Interviewer: How does a small helical binder grip a surface that mixes greasy methionines and other nonpolar side chains with charged and polar ones? That is the problem posed by this site on a tail assembly chaperone protein from an unclassified Caudoviricetes virus.

The target sequence is MGIGLGEVEIKLMNAAGELQPVTLKPSLRATKLLSRNEGGLMATAQQIMNLNLDTFVRVIDLGVGFTEKGKEGLDQRVYDTGLAELSAPLVRFVHILINGGKPPKDSGEVDDEGEAGGNS

The starting minibinder, 78 residues long, is DVNLTAEEAKEIIKQTREVIKQLEPKAGEDFAYVLNFYERKITKEIKESGVPSPLFATLLVALHRLVNAHLAVERAKQ

Folding the sequences together gives this model.
Amino acid sequence: MGIGLGEVEIKLMNAAGELQPVTLKPSLRATKLLSRNEGGLMATAQQIMNLNLDTFVRVIDLGVGFTEKGKEGLDQRVYDTGLAELSAPLVRFVHILINGGKPPKDSGEVDDEGEAGGNS
Amino acid sequence: DVNLTAEEAKEIIKQTREVIKQLEPKAGEDFAYVLNFYERKITKEIKESGVPSPLFATLLVALHRLVNAHLAVERAKQ
């Protein structure tokens, strides 16, 4: 039931027409592969917010870690699920990757020294 | 390509947060995560330079547009 730290659950339409939960897991591999594109992870975030289907498919593929066979028809599944439905969790996932796979600290935390030191 | 004053950015953040509050809780939580990320960066940029960078101004406006589109989809389902 519970998802791990920084993990994001989405629902994807399956062949039977049912929404199945799948989990996007932050990883160095996903970060590296998405960063190779021009503009890096910020460009990826922009493409998600612009509802770019190919970018949705790529982020989900890398977050889940589909095999070559397992990702067949993923574009159709994403389209069938709906880009609007998927946009919120996907944009969150990309920002978790930008933040090193870490969700923000719990509310009430005031220790942001790493953020100040790491942003220059 | 987007240039905002500090006051315009603060207003868009406020408006975006108000729209997020109208969403279903799960979607609202996801968008709030991203808005908080942008708010922290923009707040720092305003303190240091007086205005948000074009990068985060553009991302904020894109988020605002997306959140409003999402609300419209939710309302169409009701």

Designer: It has to cover the nonpolar patches while leaving the polar groups with partners or water. At the start, the binder's second helix lies along the target's A88, V91, R92 and H95. Its third helix covers the target's M42, M49 and A84. Salt bridges join binder D30 to target R92 and binder K77 to target E85. All structures here are computed, and so is every verdict on whether binding rises, falls or holds.

Interviewer: Call the best design so far the parent, beginning with that one. What happens with A69F and H70F together, in the binder's third helix?

Designer: The pair is predicted to strengthen binding, and this design becomes the parent. A69 has no lasting contact with the target, whereas F69 reaches the target's L51. At position 70, a hydrogen bond to the backbone of target A84 gives way to a phenyl ring resting against that residue. Covering more nonpolar surface probably outweighs the lost bond, though neither mutation can be credited alone.

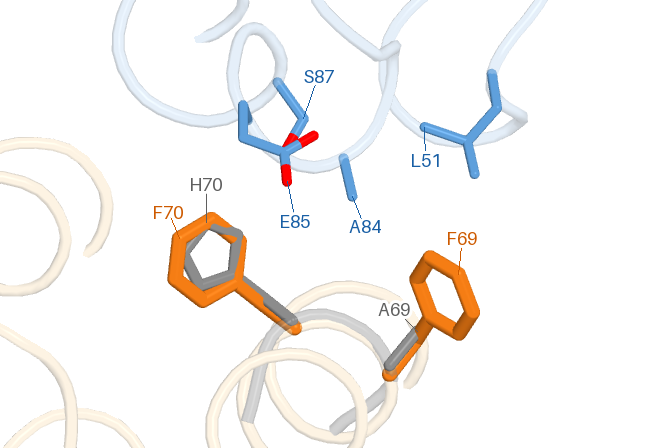
A69F and H70F beside target L51, A84, E85 and S87, with old side chains in gray, new ones in orange and target residues in blue. Each close-up shows one of several predicted models, with close polar atoms joined by dashes; a bond that most other predictions lack is treated as absent in the text.

Interviewer: What about K26E with R40N, both in the second helix?

Designer: Together they are predicted to weaken binding, so both are dropped. Binder K26 only brushes the target's E9, and E26 loses even that. Position 40 has no steady contact either way. Removing two positive charges and adding a negative one near a glutamate may be unfavorable, but such sparse contacts settle little.

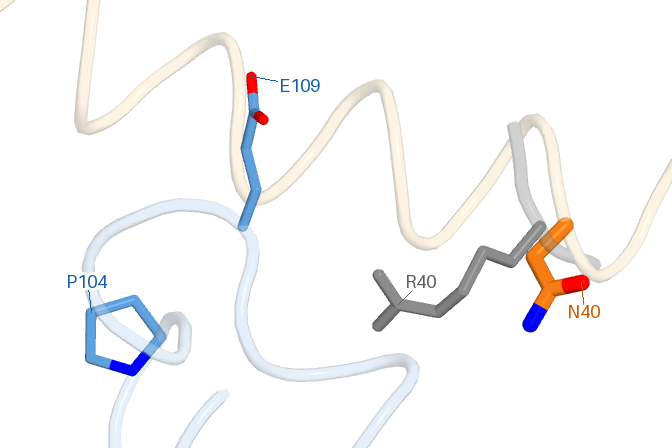
R40N, with target P104 and E109.

Interviewer: And S53T, in a binder loop?

Designer: Predicted binding is essentially unchanged, and the parent stays. Neither serine nor threonine makes a stable contact with the target, so the extra methyl group has nothing there to cover.

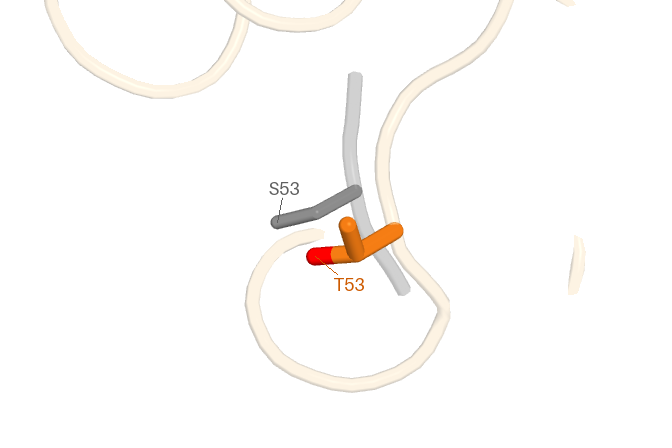
S53T, with no target residue near enough to draw.

Interviewer: How does the second helix take D30T combined with F37L?

Designer: That design is predicted to weaken binding severely and is set aside. In the parent, D30 lies against the target's A88, P89 and R92 and forms the salt bridge with R92, while F37 rests on target H95 and I98. The mutant cannot be placed on the target with confidence, so I can't describe new contacts. Threonine lacks the charge for a salt bridge and leucine offers less surface than phenylalanine. Either loss, or both, could be responsible.

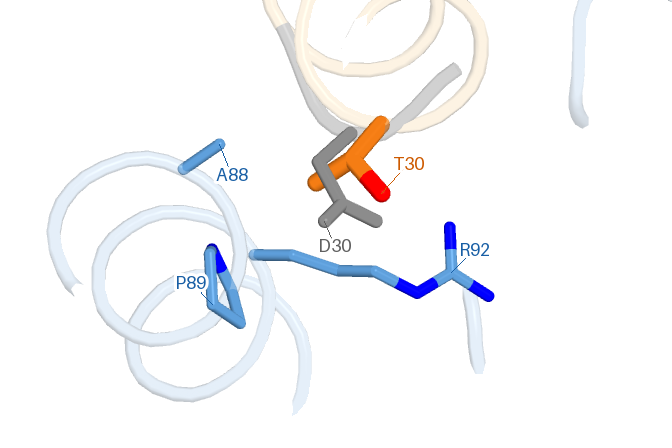
D30T, with target A88, P89 and R92.

Interviewer: What does S49K do, in the same helix?

Designer: It leaves computed binding about where it was, and is not kept. Binder position 49 has no persistent contact with the target as serine or lysine, so the new charge apparently finds no partner.

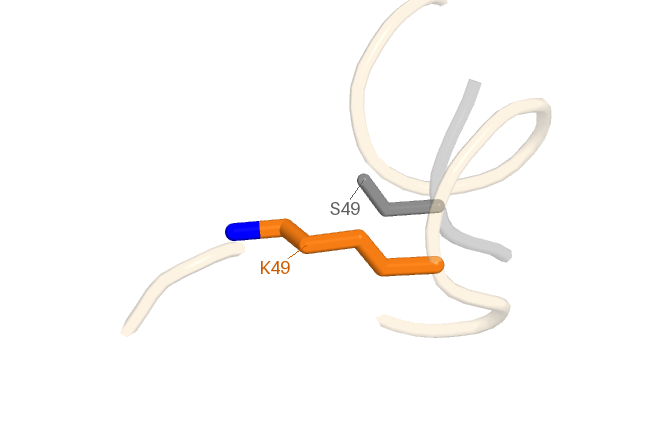
S49K, with no target residue within drawing range.

Interviewer: Then L23A, in a loop of the binder?

Designer: This one is predicted to strengthen binding, and it joins F69 and F70 in the parent. Neither leucine nor alanine holds a contact with the target, so the contacts don't explain the gain. A smaller side chain might let the neighboring helix settle differently, but that is conjecture.

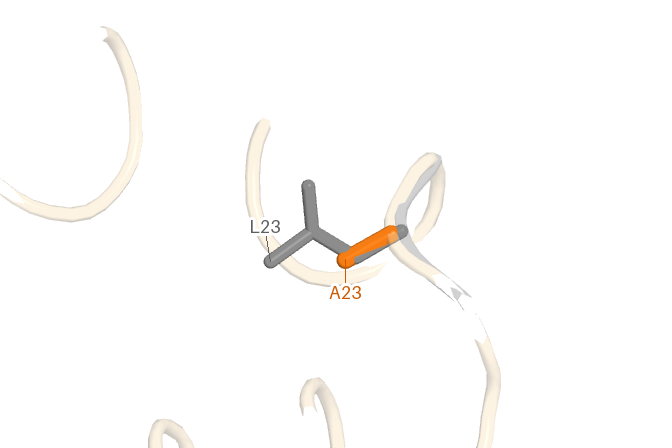
L23A, with no target residue close enough to show.

Interviewer: What comes of A27Q, in the second helix?

Designer: Binding is predicted to weaken sharply, so alanine stays. Both side chains just graze the target's A88, but with glutamine the binder shifts on the target. Binder F31 loses target V91, Y38 loses M49, and F56 loses M42. Binder F37, R65 and F69 pick up target N99, Q46 and M49, respectively, which evidently doesn't compensate. I infer that there is too little room here for a long side chain.

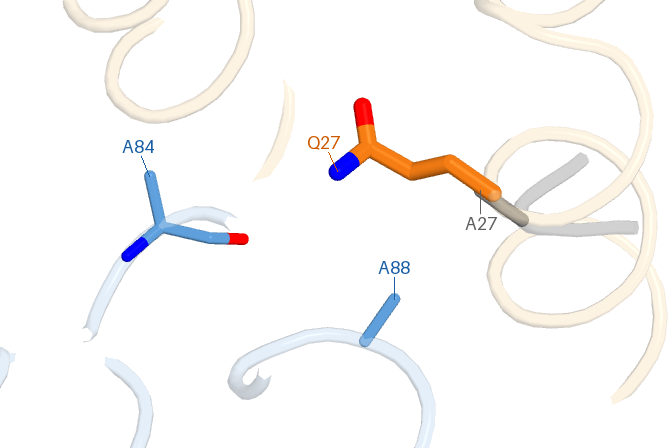
A27Q, with target A84 and A88.

Interviewer: And L59W, in the third helix?

Designer: Tryptophan is predicted to weaken binding, and the parent keeps leucine. L59 sits against the target's Q46 and M49. W59 retains those and adds M42, and binder L66 gains target L51, but binder F37 comes away from target I98. The bulky ring may improve packing nearby at the expense of the other helix's fit.

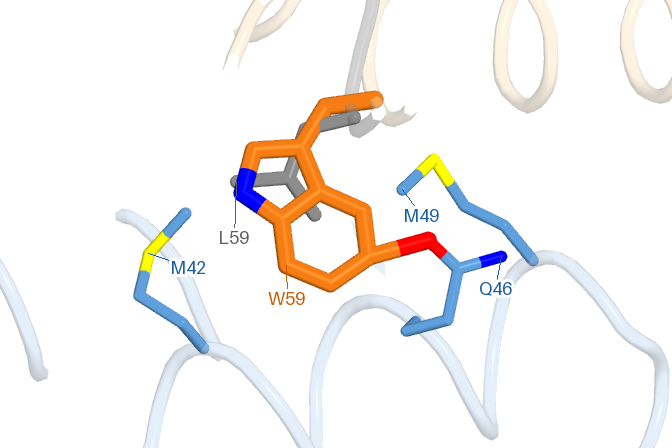
L59W, with target M42, Q46 and M49.

Interviewer: S49K comes up again, now on the parent carrying L23A. What is the result?

Designer: Once more the prediction shows no real change, and serine remains. As before, neither residue engages the target, which suggests this binder position contributes little to the interface.

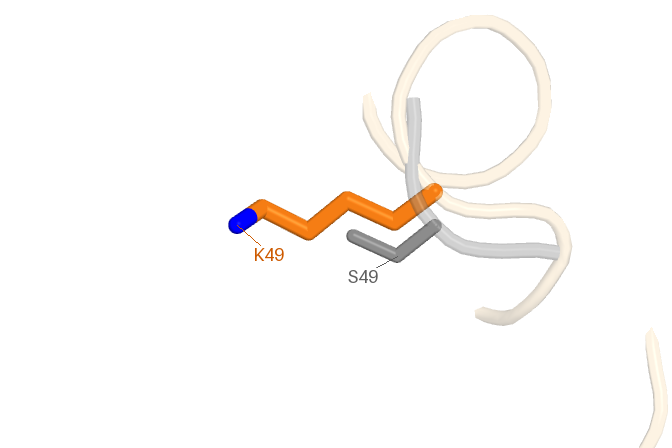
S49K, with no target residue close enough to appear.

Interviewer: What about L66V, in the third helix?

Designer: Binding is predicted to hold about level, so the parent stands. Binder L66 touches the target's M49 and S87, and the shorter valine keeps only M49. The S87 contact therefore seems dispensable when a compact nonpolar group still meets the methionine.

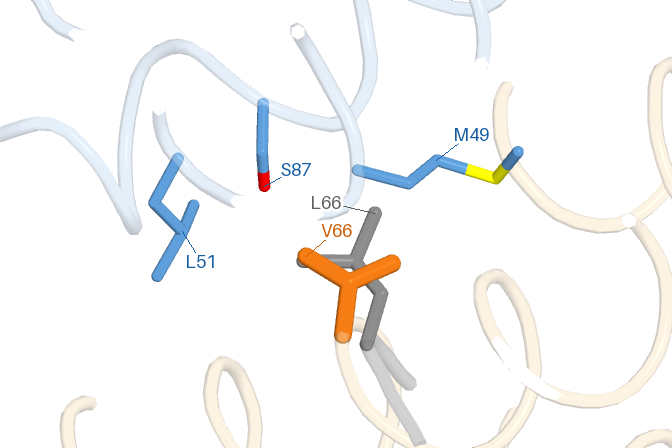
L66V, with target M49, L51 and S87.

Interviewer: How do A27L and Y33N fare together in the second helix?

Designer: They are predicted to weaken binding drastically, and neither is carried forward. In the parent, A27 skims the target's A88 and Y33 lies against its R92 and P104. With both mutations, no reliable arrangement of the complex emerges. Leucine may crowd position 27, as glutamine seems to, and asparagine lacks the flat ring that suits arginine and proline surfaces. This design cannot separate those effects.

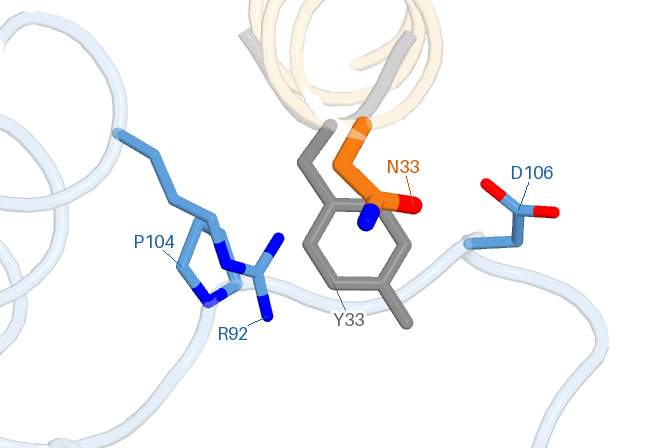
Y33N, with target R92, P104 and D106.

Interviewer: V34I adds a single carbon to that helix. What does it do?

Designer: It is predicted to weaken binding by a large margin, so valine is retained. V34 nestles against the target's V91 and H95, whereas I34 touches V91 and R92. Binder F31 also loses target V91, and F37 loses I98. The likely reading is that valine already fills the space, and the extra carbon disturbs the aromatic residues a helical turn to either side.

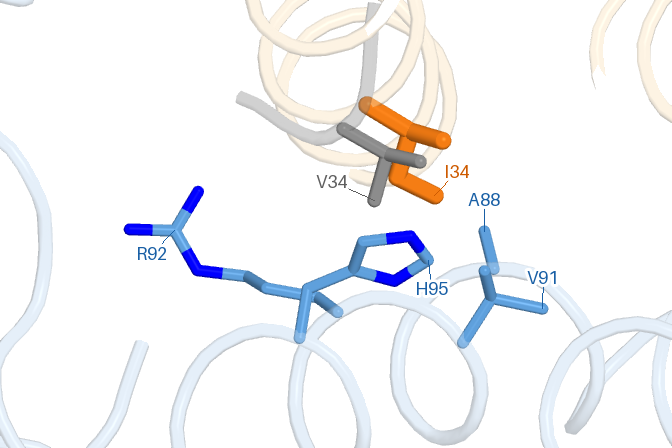
V34I, with target A88, V91, R92 and H95.

Interviewer: And Y33G in the second helix, with L66M in the third?

Designer: Much weaker binding is predicted, and the pair is discarded. Glycine gives up the tyrosine's contacts with target R92 and P104, leaving a faint touch on D106. M66 keeps target M49 and S87 and adds I48, while binder F37 loses target I98. I suspect the missing ring, along with glycine's tendency to loosen helices, but the methionine may share the blame.

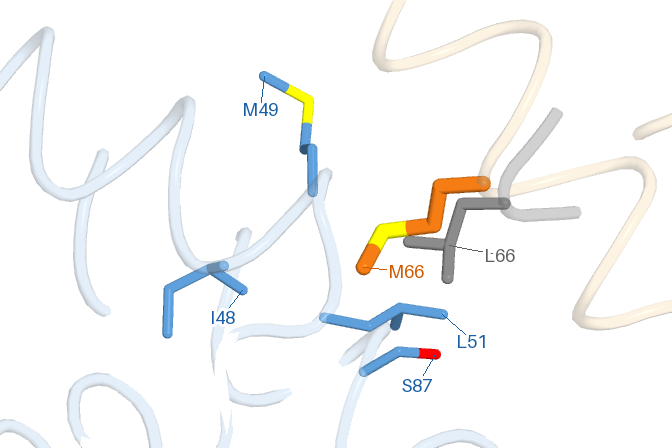
L66M, with target I48, M49, L51 and S87.

Interviewer: What happens with L66F alone?

Designer: The mutation is predicted to weaken binding, so leucine stays. F66 adds the target's L51 to M49 and S87, and binder L59 gains target M42. However, binder Y38 and L59 both lose target M49, and F70 loses A84. Since valine is tolerated here, the trouble is probably excess bulk that displaces its neighbors.

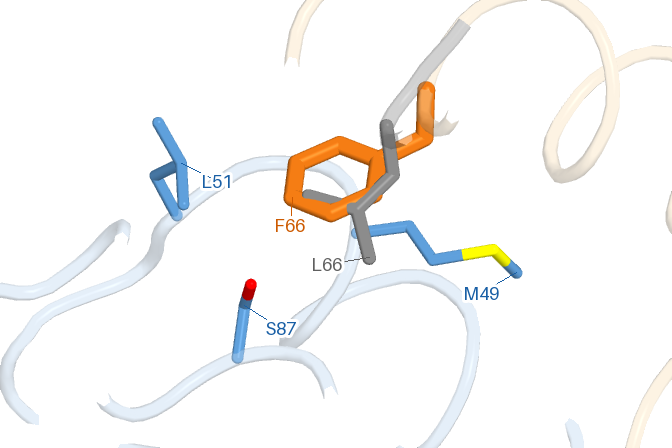
L66F, with target M49, L51 and S87.

Interviewer: What about F37Q, in the second helix?

Designer: Predicted binding hardly moves, and the parent keeps phenylalanine. In this parent, F37 touches the target's M42, H95 and I98. Glutamine trades that packing for a hydrogen bond to target N99, apparently an even exchange. So the ring is not essential, which casts some suspicion on D30T in the earlier pair, although leucine could not make this hydrogen bond.

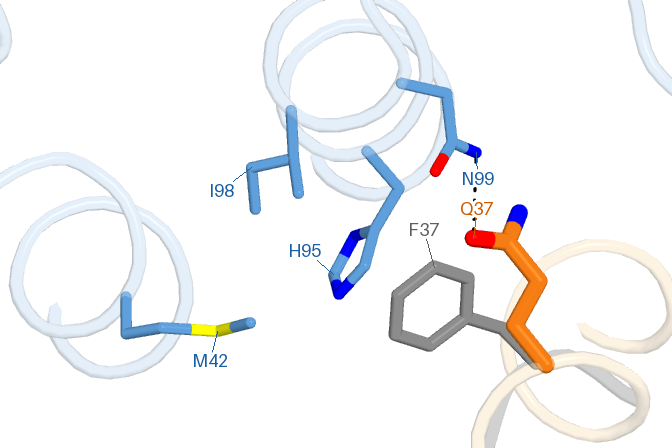
F37Q, with target M42, H95, I98 and N99.

Interviewer: And F56N, in the third helix?

Designer: It is predicted to strengthen binding and is adopted into the parent. F56 leans on the target's M42, which N56 scarcely reaches. Meanwhile binder Y38 gains M42, and L66 gains target L51. Removing the ring may let other side chains settle closer to the target, so the benefit looks indirect.

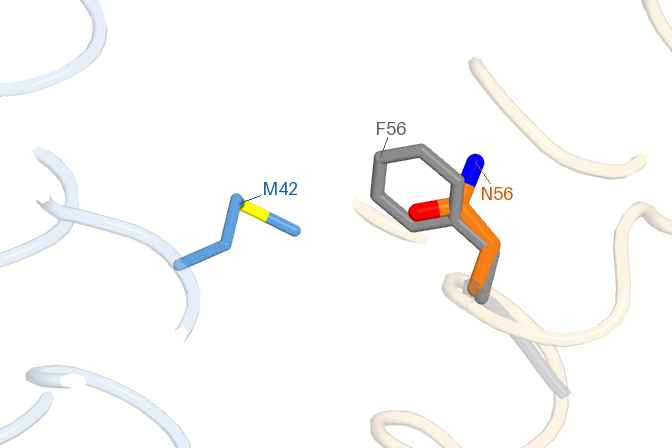
F56N, with target M42.

Interviewer: Which design is best overall?

Designer: The one carrying L23A, F56N, A69F and H70F. It is predicted to bind far more strongly than the start, and its interface is modelled with confidence.

Its sequence is DVNLTAEEAKEIIKQTREVIKQAEPKAGEDFAYVLNFYERKITKEIKESGVPSPLNATLLVALHRLVNFFLAVERAKQ

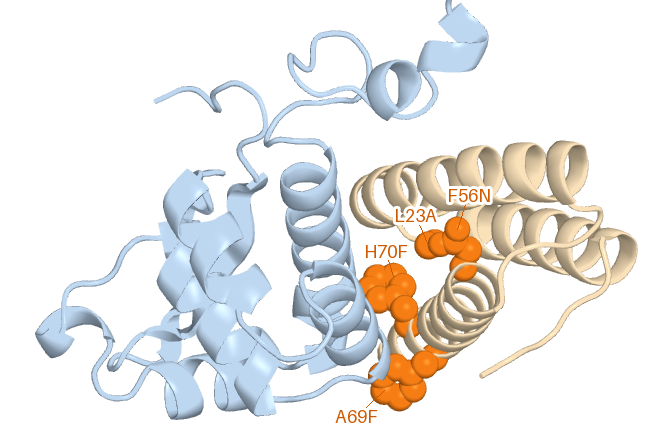
The whole final complex, with the target in pale blue, the binder in pale orange and side chains that differ from the start as orange spheres.

Interviewer: So what does this target want from a binder?

Designer: The predictions favor closely fitted nonpolar packing supported by salt bridges. On the binder's second helix, that means valine at 34 against target V91 and H95, flanked by aromatic F31, Y33 and Y38, with Y38 also hydrogen bonding to H95. Acidic D30 pairs with target R92. The cases for D30 and Y33 rest on paired mutations, and F31 and Y38 are never varied. Position 37 accepts phenylalanine or glutamine.

On the third helix, L59, A62, L63 and a leucine or valine at 66 surround target M49. Phenylalanines at 69 and 70 are favored as a pair over target L51 and A84, and K77 meets target E85. Alanine at 23 and asparagine at 56 are preferred to the larger originals.

The predictions argue against enlarging binder positions 27 and 34, placing big rings at 59 or 66, and combining K26E with R40N. An added contact appears to help only when the rest of the interface keeps its fit.